Interviewer: The target is a putative nickel-responsive regulator from the Asgard group: MVLKRFGVSIPEDLLKDFDRQVEERGYVGRSEALRDAMRLYISQYDWESGKKQVTASLNIVYSHKPKVMADLIKVQHSSEAHVISTVHVHISKTHCLEVITLRGSKEAILKLANTISGITGIEYSRLFTFSLPDDNNVHTHSH

The starting minibinder is: DAVEEVIDILYLAFGEENSRVSPIRREGNIFIFYHEDLRTGLILLVIIIDYGDDYTMFEFEIARRRQ

Structure prediction before any mutation:
């Protein structure tokens, strides 16, 4: 295995929070934790493409503004993905949490998730996908 | 007013002229109604739990016209 070195510019507060997680989770150092974060990021987009119907949840946080909510509702129900349900919760006086349950093809779900993450006022967006259990749905990690 | 705010948001999303809002059923602090988008036949079931200063909204797509 050939290791490569590169540098990044990171906001101080983000790096402080990352270092806290590195220590809390028992990593030897930043490099080990960063490699795991990169693998996780990559793996959430490596799930098998195809015509198989996928269930997903899209979790978003945004500023409590009527226009943002209206744009979200409009985009959700004009998409090719089937929006099963949406839960909208005020998590503070200034921010809302919304959980959107989706069904559709990988392509349709990713298109909707990407469109939503691009709406002005969305501050956090995370997509979780769930495939039906098949032969080996459990990941086995080597040492 | 939580209900009024939600209806205004639906009007922003779909256009007031394209919206039909059902009578609102109230059970304590829970409000239930349907919103129909007259252009597409999309029907949303909307449930609002009103806490006074805050609210939670549930929204379900229950019907859609096929073109």
């Amino acid at each position: 295995m050939v290791l490569k070195r590169f540098g990044v510019s990171i906001p101080e507060d983000l790096l402080k929070d990352f270092d806290r997680q590195v220590e809390e989770r028992g990593y030897v150092g930043r490099s080990e934790a960063l490699r795991d974060a990169m693998r996780l990021y990559i793996s959430q987009y490596d799930w098998e493409s195809g015509k198989k119907q996928v269930t997903a949840s899209l979790n978003i946080v945004y500023s409590h503004k009527p226009k943002v909510m209206a744009d979200l509702i409009k985009v959700q129900h004009s998409s090719e993905a089937h929006v099963i349900s949406t839960v909208h919760v005020h998590i503070s006086k200034t921010h809302c949490l919304e959980v959107i349950t989706l069904r559709g093809s990988k392509e349709a779900i990713l298109k909707l998730a990407n469109t939503i993450s691009g709406i002005t006022g969305i501050e956090y967006s995370r997509l979780f996908t769930f495939s039906l259990p098949d032969d080996n749905n459990v990941h086995t990690h080597s040492h | 007013d939580a209900v009024e705010e939600v209806i205004d948001i639906l009007y922003l999303a779909f256009g007031e002229e394209n919206s039909r809002v059902s009578p609102i059923r109230r059970e304590g602090n829970i409000f239930i109604f349907y919103h129909e988008d007259l252009r597409t036949g999309l029907i949303l079931l909307v449930i609002i739990i009103d806490y006074g200063d805050d609210y939670t909204m549930f929204e379900f797509e229950i019907a859609r016209r096929r073109q």

Designer: Every structure and outcome here is a computed prediction, not a measurement.

Interviewer: Give a verdict on M to R at binder position 57: tighter, looser or the same?

Designer: Looser, as predicted. M57 pairs its backbone with target H88 and rests against that histidine. Arginine may suit this packing poorly, but the mutant cannot be placed reliably.

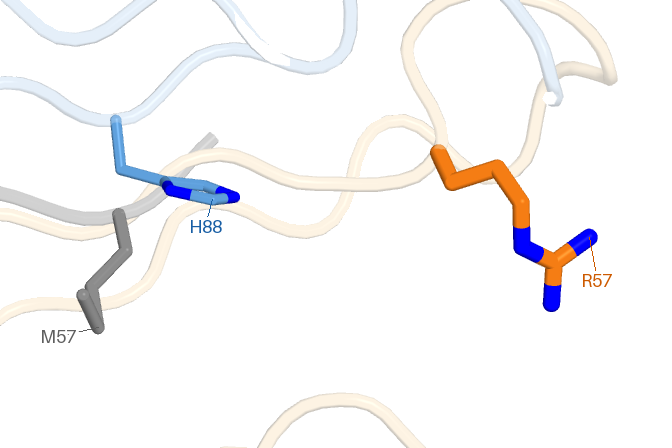
M to R at position 57 near target H88, overlaid on the parent's pose, with the old side chain gray, the new orange and target residues blue. The close-ups each come from a single predicted structure, whose polar contacts are dashed; the text goes by what most predictions agree on, which may be fewer bonds.

Interviewer: What's the verdict on Y to Q at position 55 with F to I at 58?

Designer: Unfavorable: much weaker predicted binding. The parent's rings lie against target H90 and V87, respectively. Losing them probably removes useful packing, though the new arrangement is uncertain.

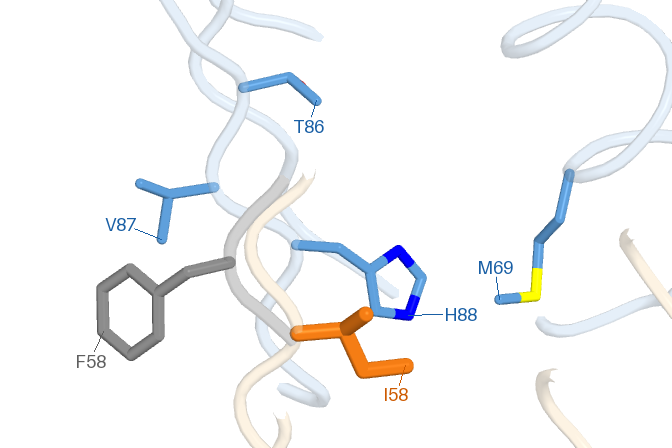
F to I at position 58, near target M69 and V87.

Interviewer: Explain what H to F at position 35 with D to G at 54 does.

Designer: It impairs predicted binding. Binder H35 has no lasting target contact, while D54 hydrogen-bonds to target H90. Glycine may forfeit that bond, but no dependable structure confirms it.

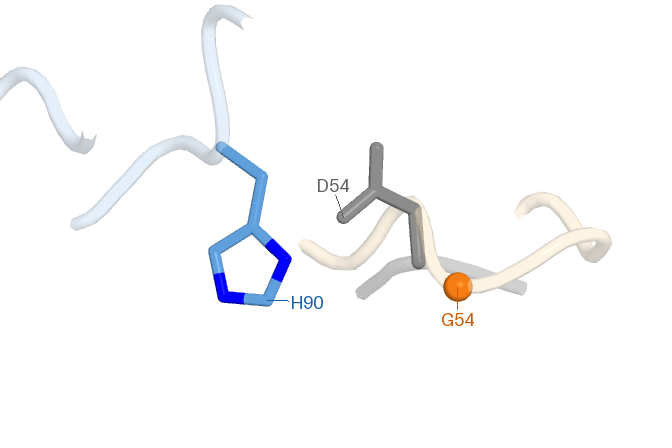
D to G at position 54, beside target H90.

Interviewer: R to Y at position 64: tighter, looser or the same?

Designer: Much looser in the prediction. Binder R64 reaches from a loop to hydrogen-bond with the backbone of target H77. Tyrosine may not reproduce this, and the mutant's placement is unclear.

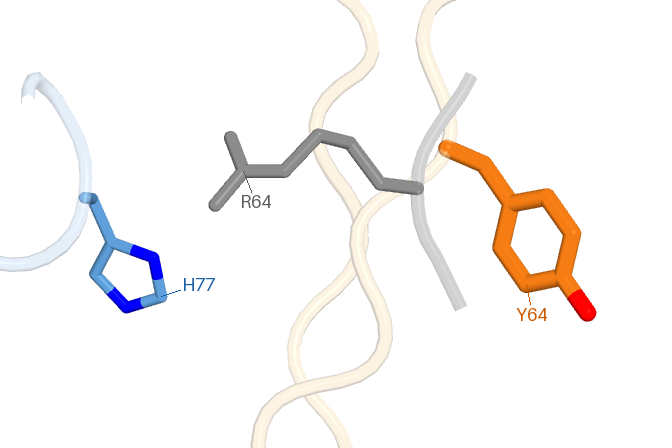
R to Y at position 64, beside target H77.

Interviewer: Your verdict on F to T at position 58 with F to E at 60?

Designer: Unfavorable: far weaker computed binding, with no reliable pose. These phenylalanines cover target V87 and S85, and smaller, polar replacements presumably leave that strand exposed.

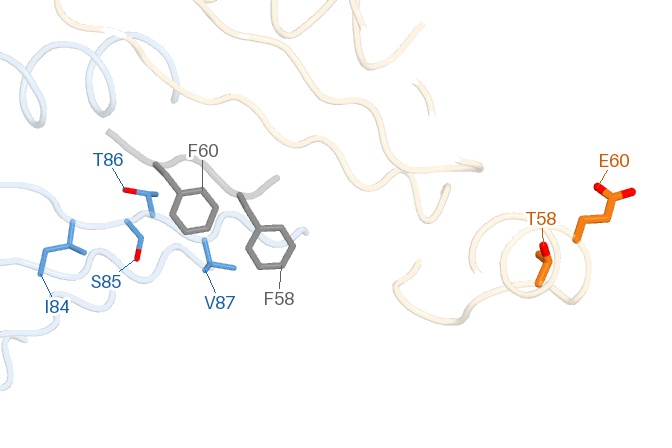
F to T at position 58 and F to E at 60, overlaid near target S85 and V87.

Interviewer: What does L to V at position 12 with A to M at 13 do?

Designer: It greatly impairs modelled binding. In the parent's helix both touch target A70, and binder A13 also meets target I73. Methionine may crowd this spot, though the resulting geometry is uncertain.

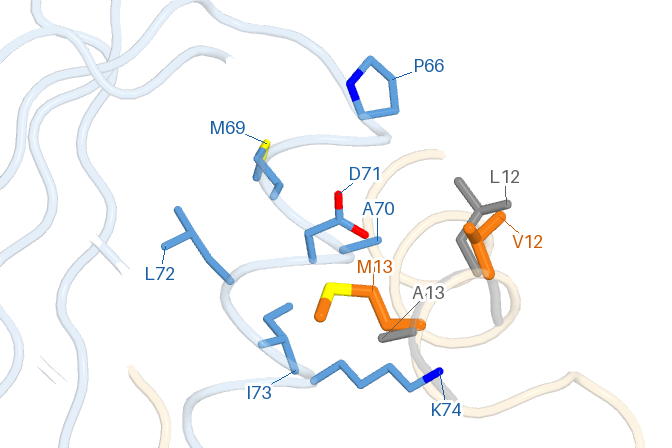
L to V at position 12 and A to M at 13, overlaid near target A70 and I73.

Interviewer: Is M to Q at position 57 tighter, looser or the same?

Designer: Predicted to be far looser, without a trustworthy pose. Glutamine is roughly methionine's size, so its polarity may be the trouble beside target H88.

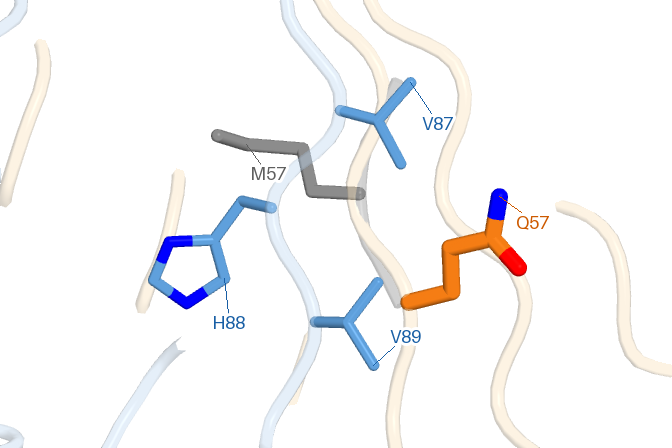
M to Q at position 57, overlaid near target H88.

Interviewer: What's the verdict on I to F at position 9 with A to V at 13?

Designer: Unfavorable: much weaker binding is expected. Binder I9 nestles among target P66, M69 and A70, a turn from binder A13. Added bulk could push the helices apart, but the mutant's position is unresolved.

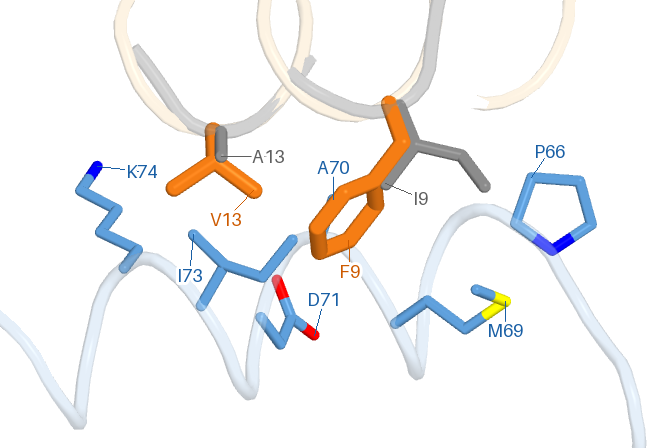
I to F at position 9 and A to V at 13, overlaid near target P66, A70 and I73.

Interviewer: Explain the effect of E to I at position 59 with E to Y at 61.

Designer: It enhances predicted binding, making this mutant the parent. Both glutamates' hydrogen bonds to target H77 go, as does binder R64's. However, I59 keeps the backbone bond to target T86, while Y61 pairs with target I84 and touches V83. Binder F14 and T56 gain contact with target H77 and V89, respectively. Better pairing and packing may outweigh the losses.

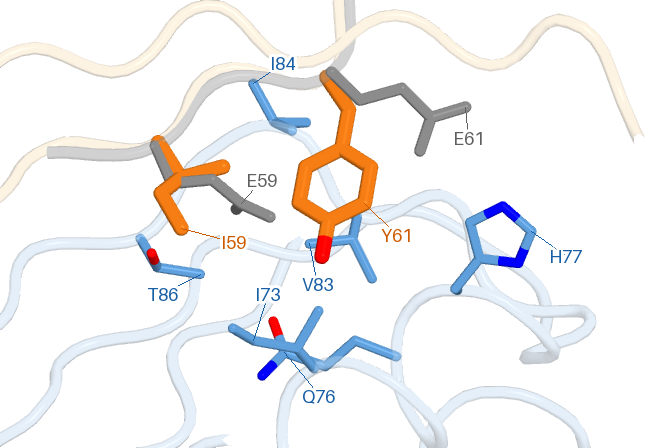
E to I at position 59 and E to Y at 61, near target H77, V83, I84 and T86.

Interviewer: L to H at position 42 with M to Q at 57: tighter, looser or the same?

Designer: Looser, by prediction. Binder H42 still touches target H77, but the binder shifts, and position 57's backbone partner switches from target H88 to H90. The strand seems to slip out of register.

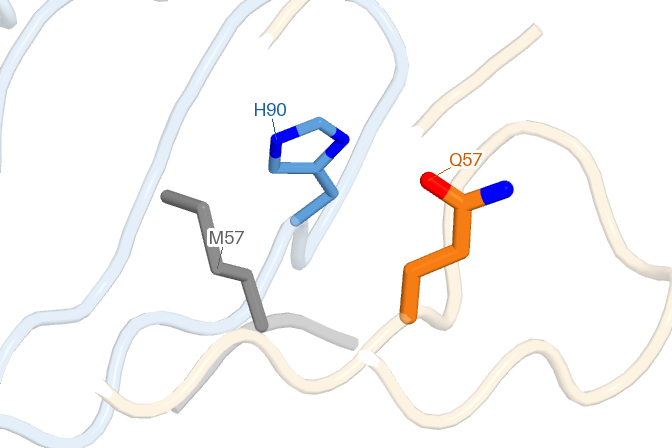
M to Q at position 57 near target H90, with the parent overlaid on the mutant's pose.

Interviewer: Your verdict on Y to E at position 55?

Designer: Unfavorable: far weaker modelled binding. Tyrosine leans on target H90, whereas glutamate only grazes that region. The binder moves and loses its backbone bond to target H88, suggesting the ring steadies the strand.

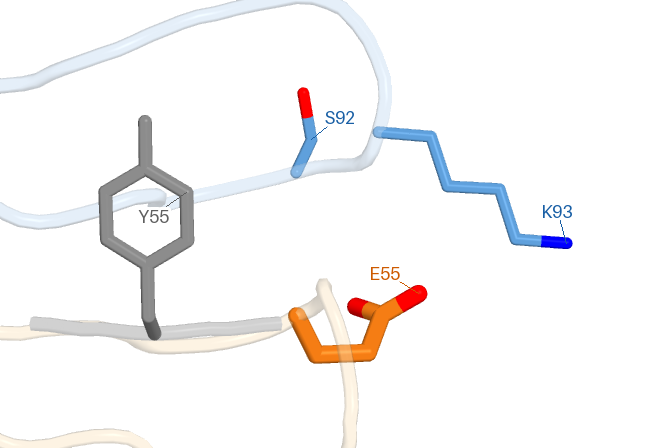
Y to E at position 55 near target S92 and K93, with the parent overlaid on the mutant's pose.

Interviewer: What does T to Y at position 40 with Y to Q at 61 do?

Designer: It impairs computed binding. Position 40 loses its contact with target H77. Binder Q61 keeps the backbone bond to target I84 but leaves V83. Either loss could matter.

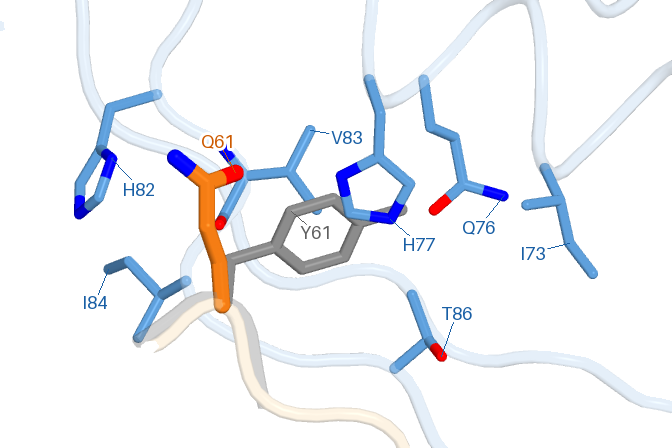
Y to Q at position 61, near target V83 and I84.

Interviewer: On this parent, is M to R at position 57 tighter, looser or the same?

Designer: Much looser, the prediction says. Arginine abandons target H88 for V89, and binder F58 and F60 take over the backbone pairing. Methionine apparently helps hold the register.

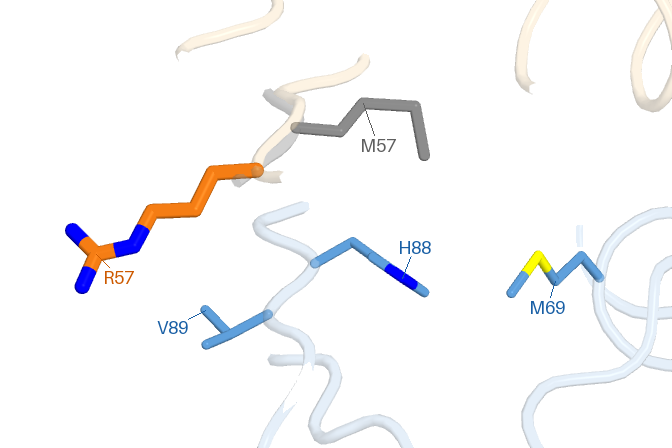
M to R at position 57, near target M69, H88 and V89.

Interviewer: What's the verdict on Y to P at position 61?

Designer: Favorable: stronger predicted binding, and this becomes the parent. Proline, which lacks a backbone NH, loses the bond to target I84 but sits against target H77 and V83. Its compact, rigid ring may fit this end of the strand better.

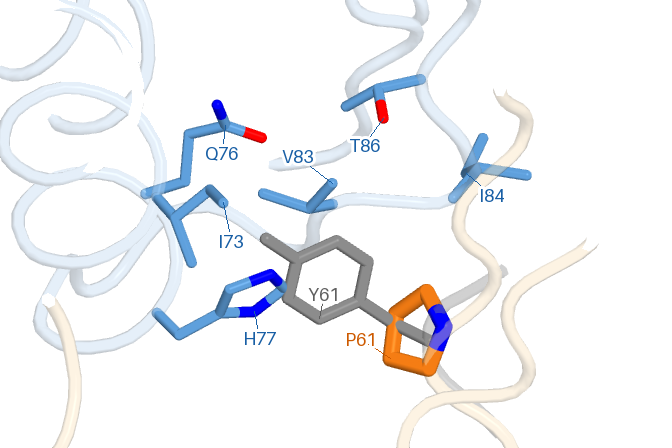
Y to P at position 61, near target H77, V83 and I84.

Interviewer: Explain what M to V at position 57 with F to I at 60 does.

Designer: It severely impairs predicted binding. Binder V57 keeps methionine's contacts with target H88, while I60 only brushes target I84 and S85. That points toward the lost ring, although neither change is isolated.

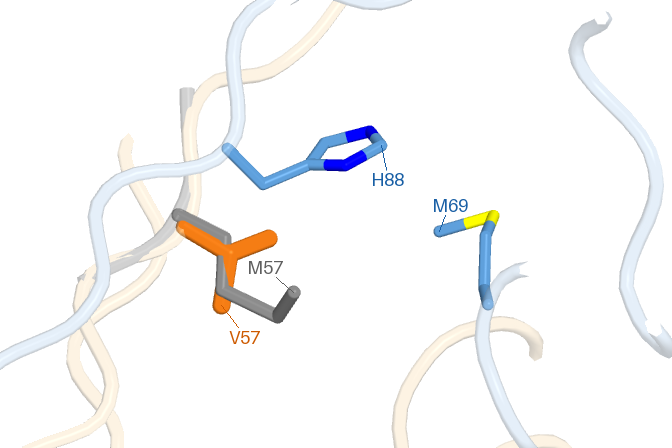
M to V at position 57, near target M69 and H88.

Interviewer: L to R at position 42 with I to R at 59: tighter, looser or the same?

Designer: Tighter, as modelled, so both carry forward. Binder R42 adds a hydrogen bond to target H77's backbone. Binder R59 retains the strand pairing, lies along target I73 and T86, hydrogen-bonds to Q76 and forms a salt bridge with E98. Arginine's long stem and charged tip seem suited to this mixed surface, but the credit cannot be divided.

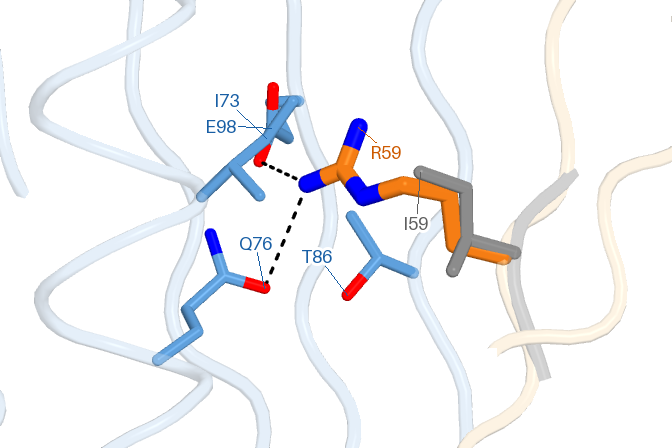
I to R at position 59, among target I73, Q76, T86 and E98.

Interviewer: Your verdict on L to P at position 12 with A to E at 13?

Designer: Unfavorable: much weaker expected binding, with no credible placement. Proline probably distorts the helix, and glutamate would press a charge against target A70 and I73, where alanine fits.

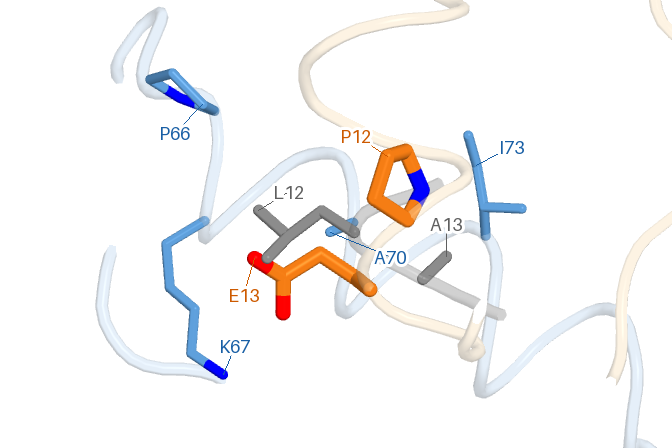
L to P at position 12 and A to E at 13, near target A70 and I73.

Interviewer: What does L to W at position 10 with L to R at 12 do?

Designer: It sharply impairs predicted binding. Both positions keep their target partners, I73 for 10 and P66 and A70 for 12. Yet binder I9 loses target P66, and binder A13 and R59 lose target I73. The larger side chains may prop the surfaces apart.

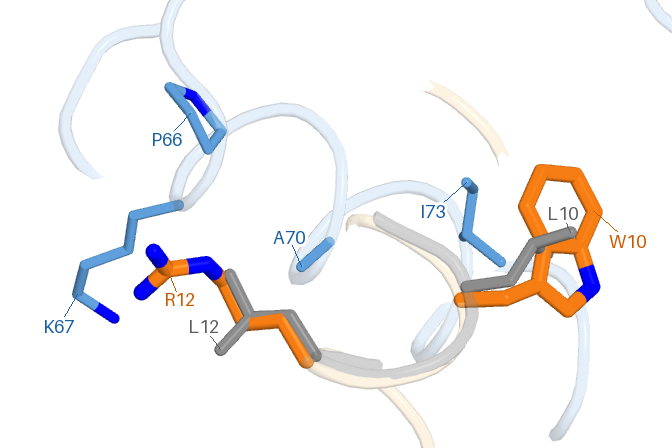
L to W at position 10 and L to R at 12, near target P66, A70 and I73.

Interviewer: Which design is best overall?

Designer: The one carrying R42, R59 and P61, predicted to bind far better than the start: DAVEEVIDILYLAFGEENSRVSPIRREGNIFIFYHEDLRTGRILLVIIIDYGDDYTMFRFPIARRRQ

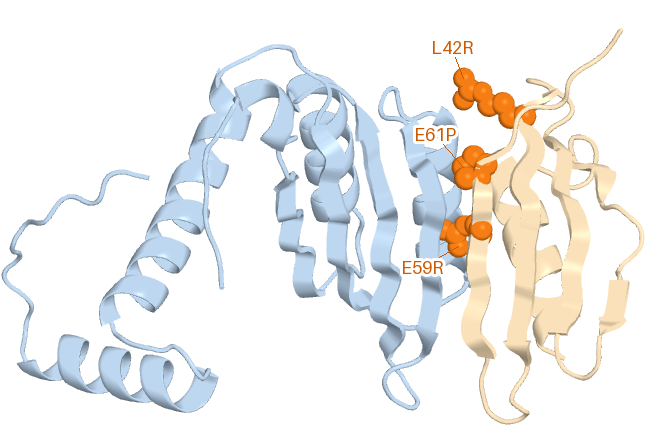
The final complex, target pale blue and binder pale orange, with side chains that differ from the start as orange spheres.

Interviewer: What does this target want from a binder?

Designer: The predictions favor a strand paired with target T86 and H88, carrying methionine at 57 and aromatic rings at 55, 58 and 60, though binder Y55 has no steady contact in the final complex. They favor proline at 61 against target V83, and arginines at 42 and 59, seen only together, reaching target H77 and E98.

Against the target helix spanning P66 to H77, they favor a close-fitting nonpolar face of binder I9, L10, L12, A13 and F14. They disfavor extra bulk, charge or proline on that face, arginine or glutamine at 57, and removal of the strand's aromatic rings.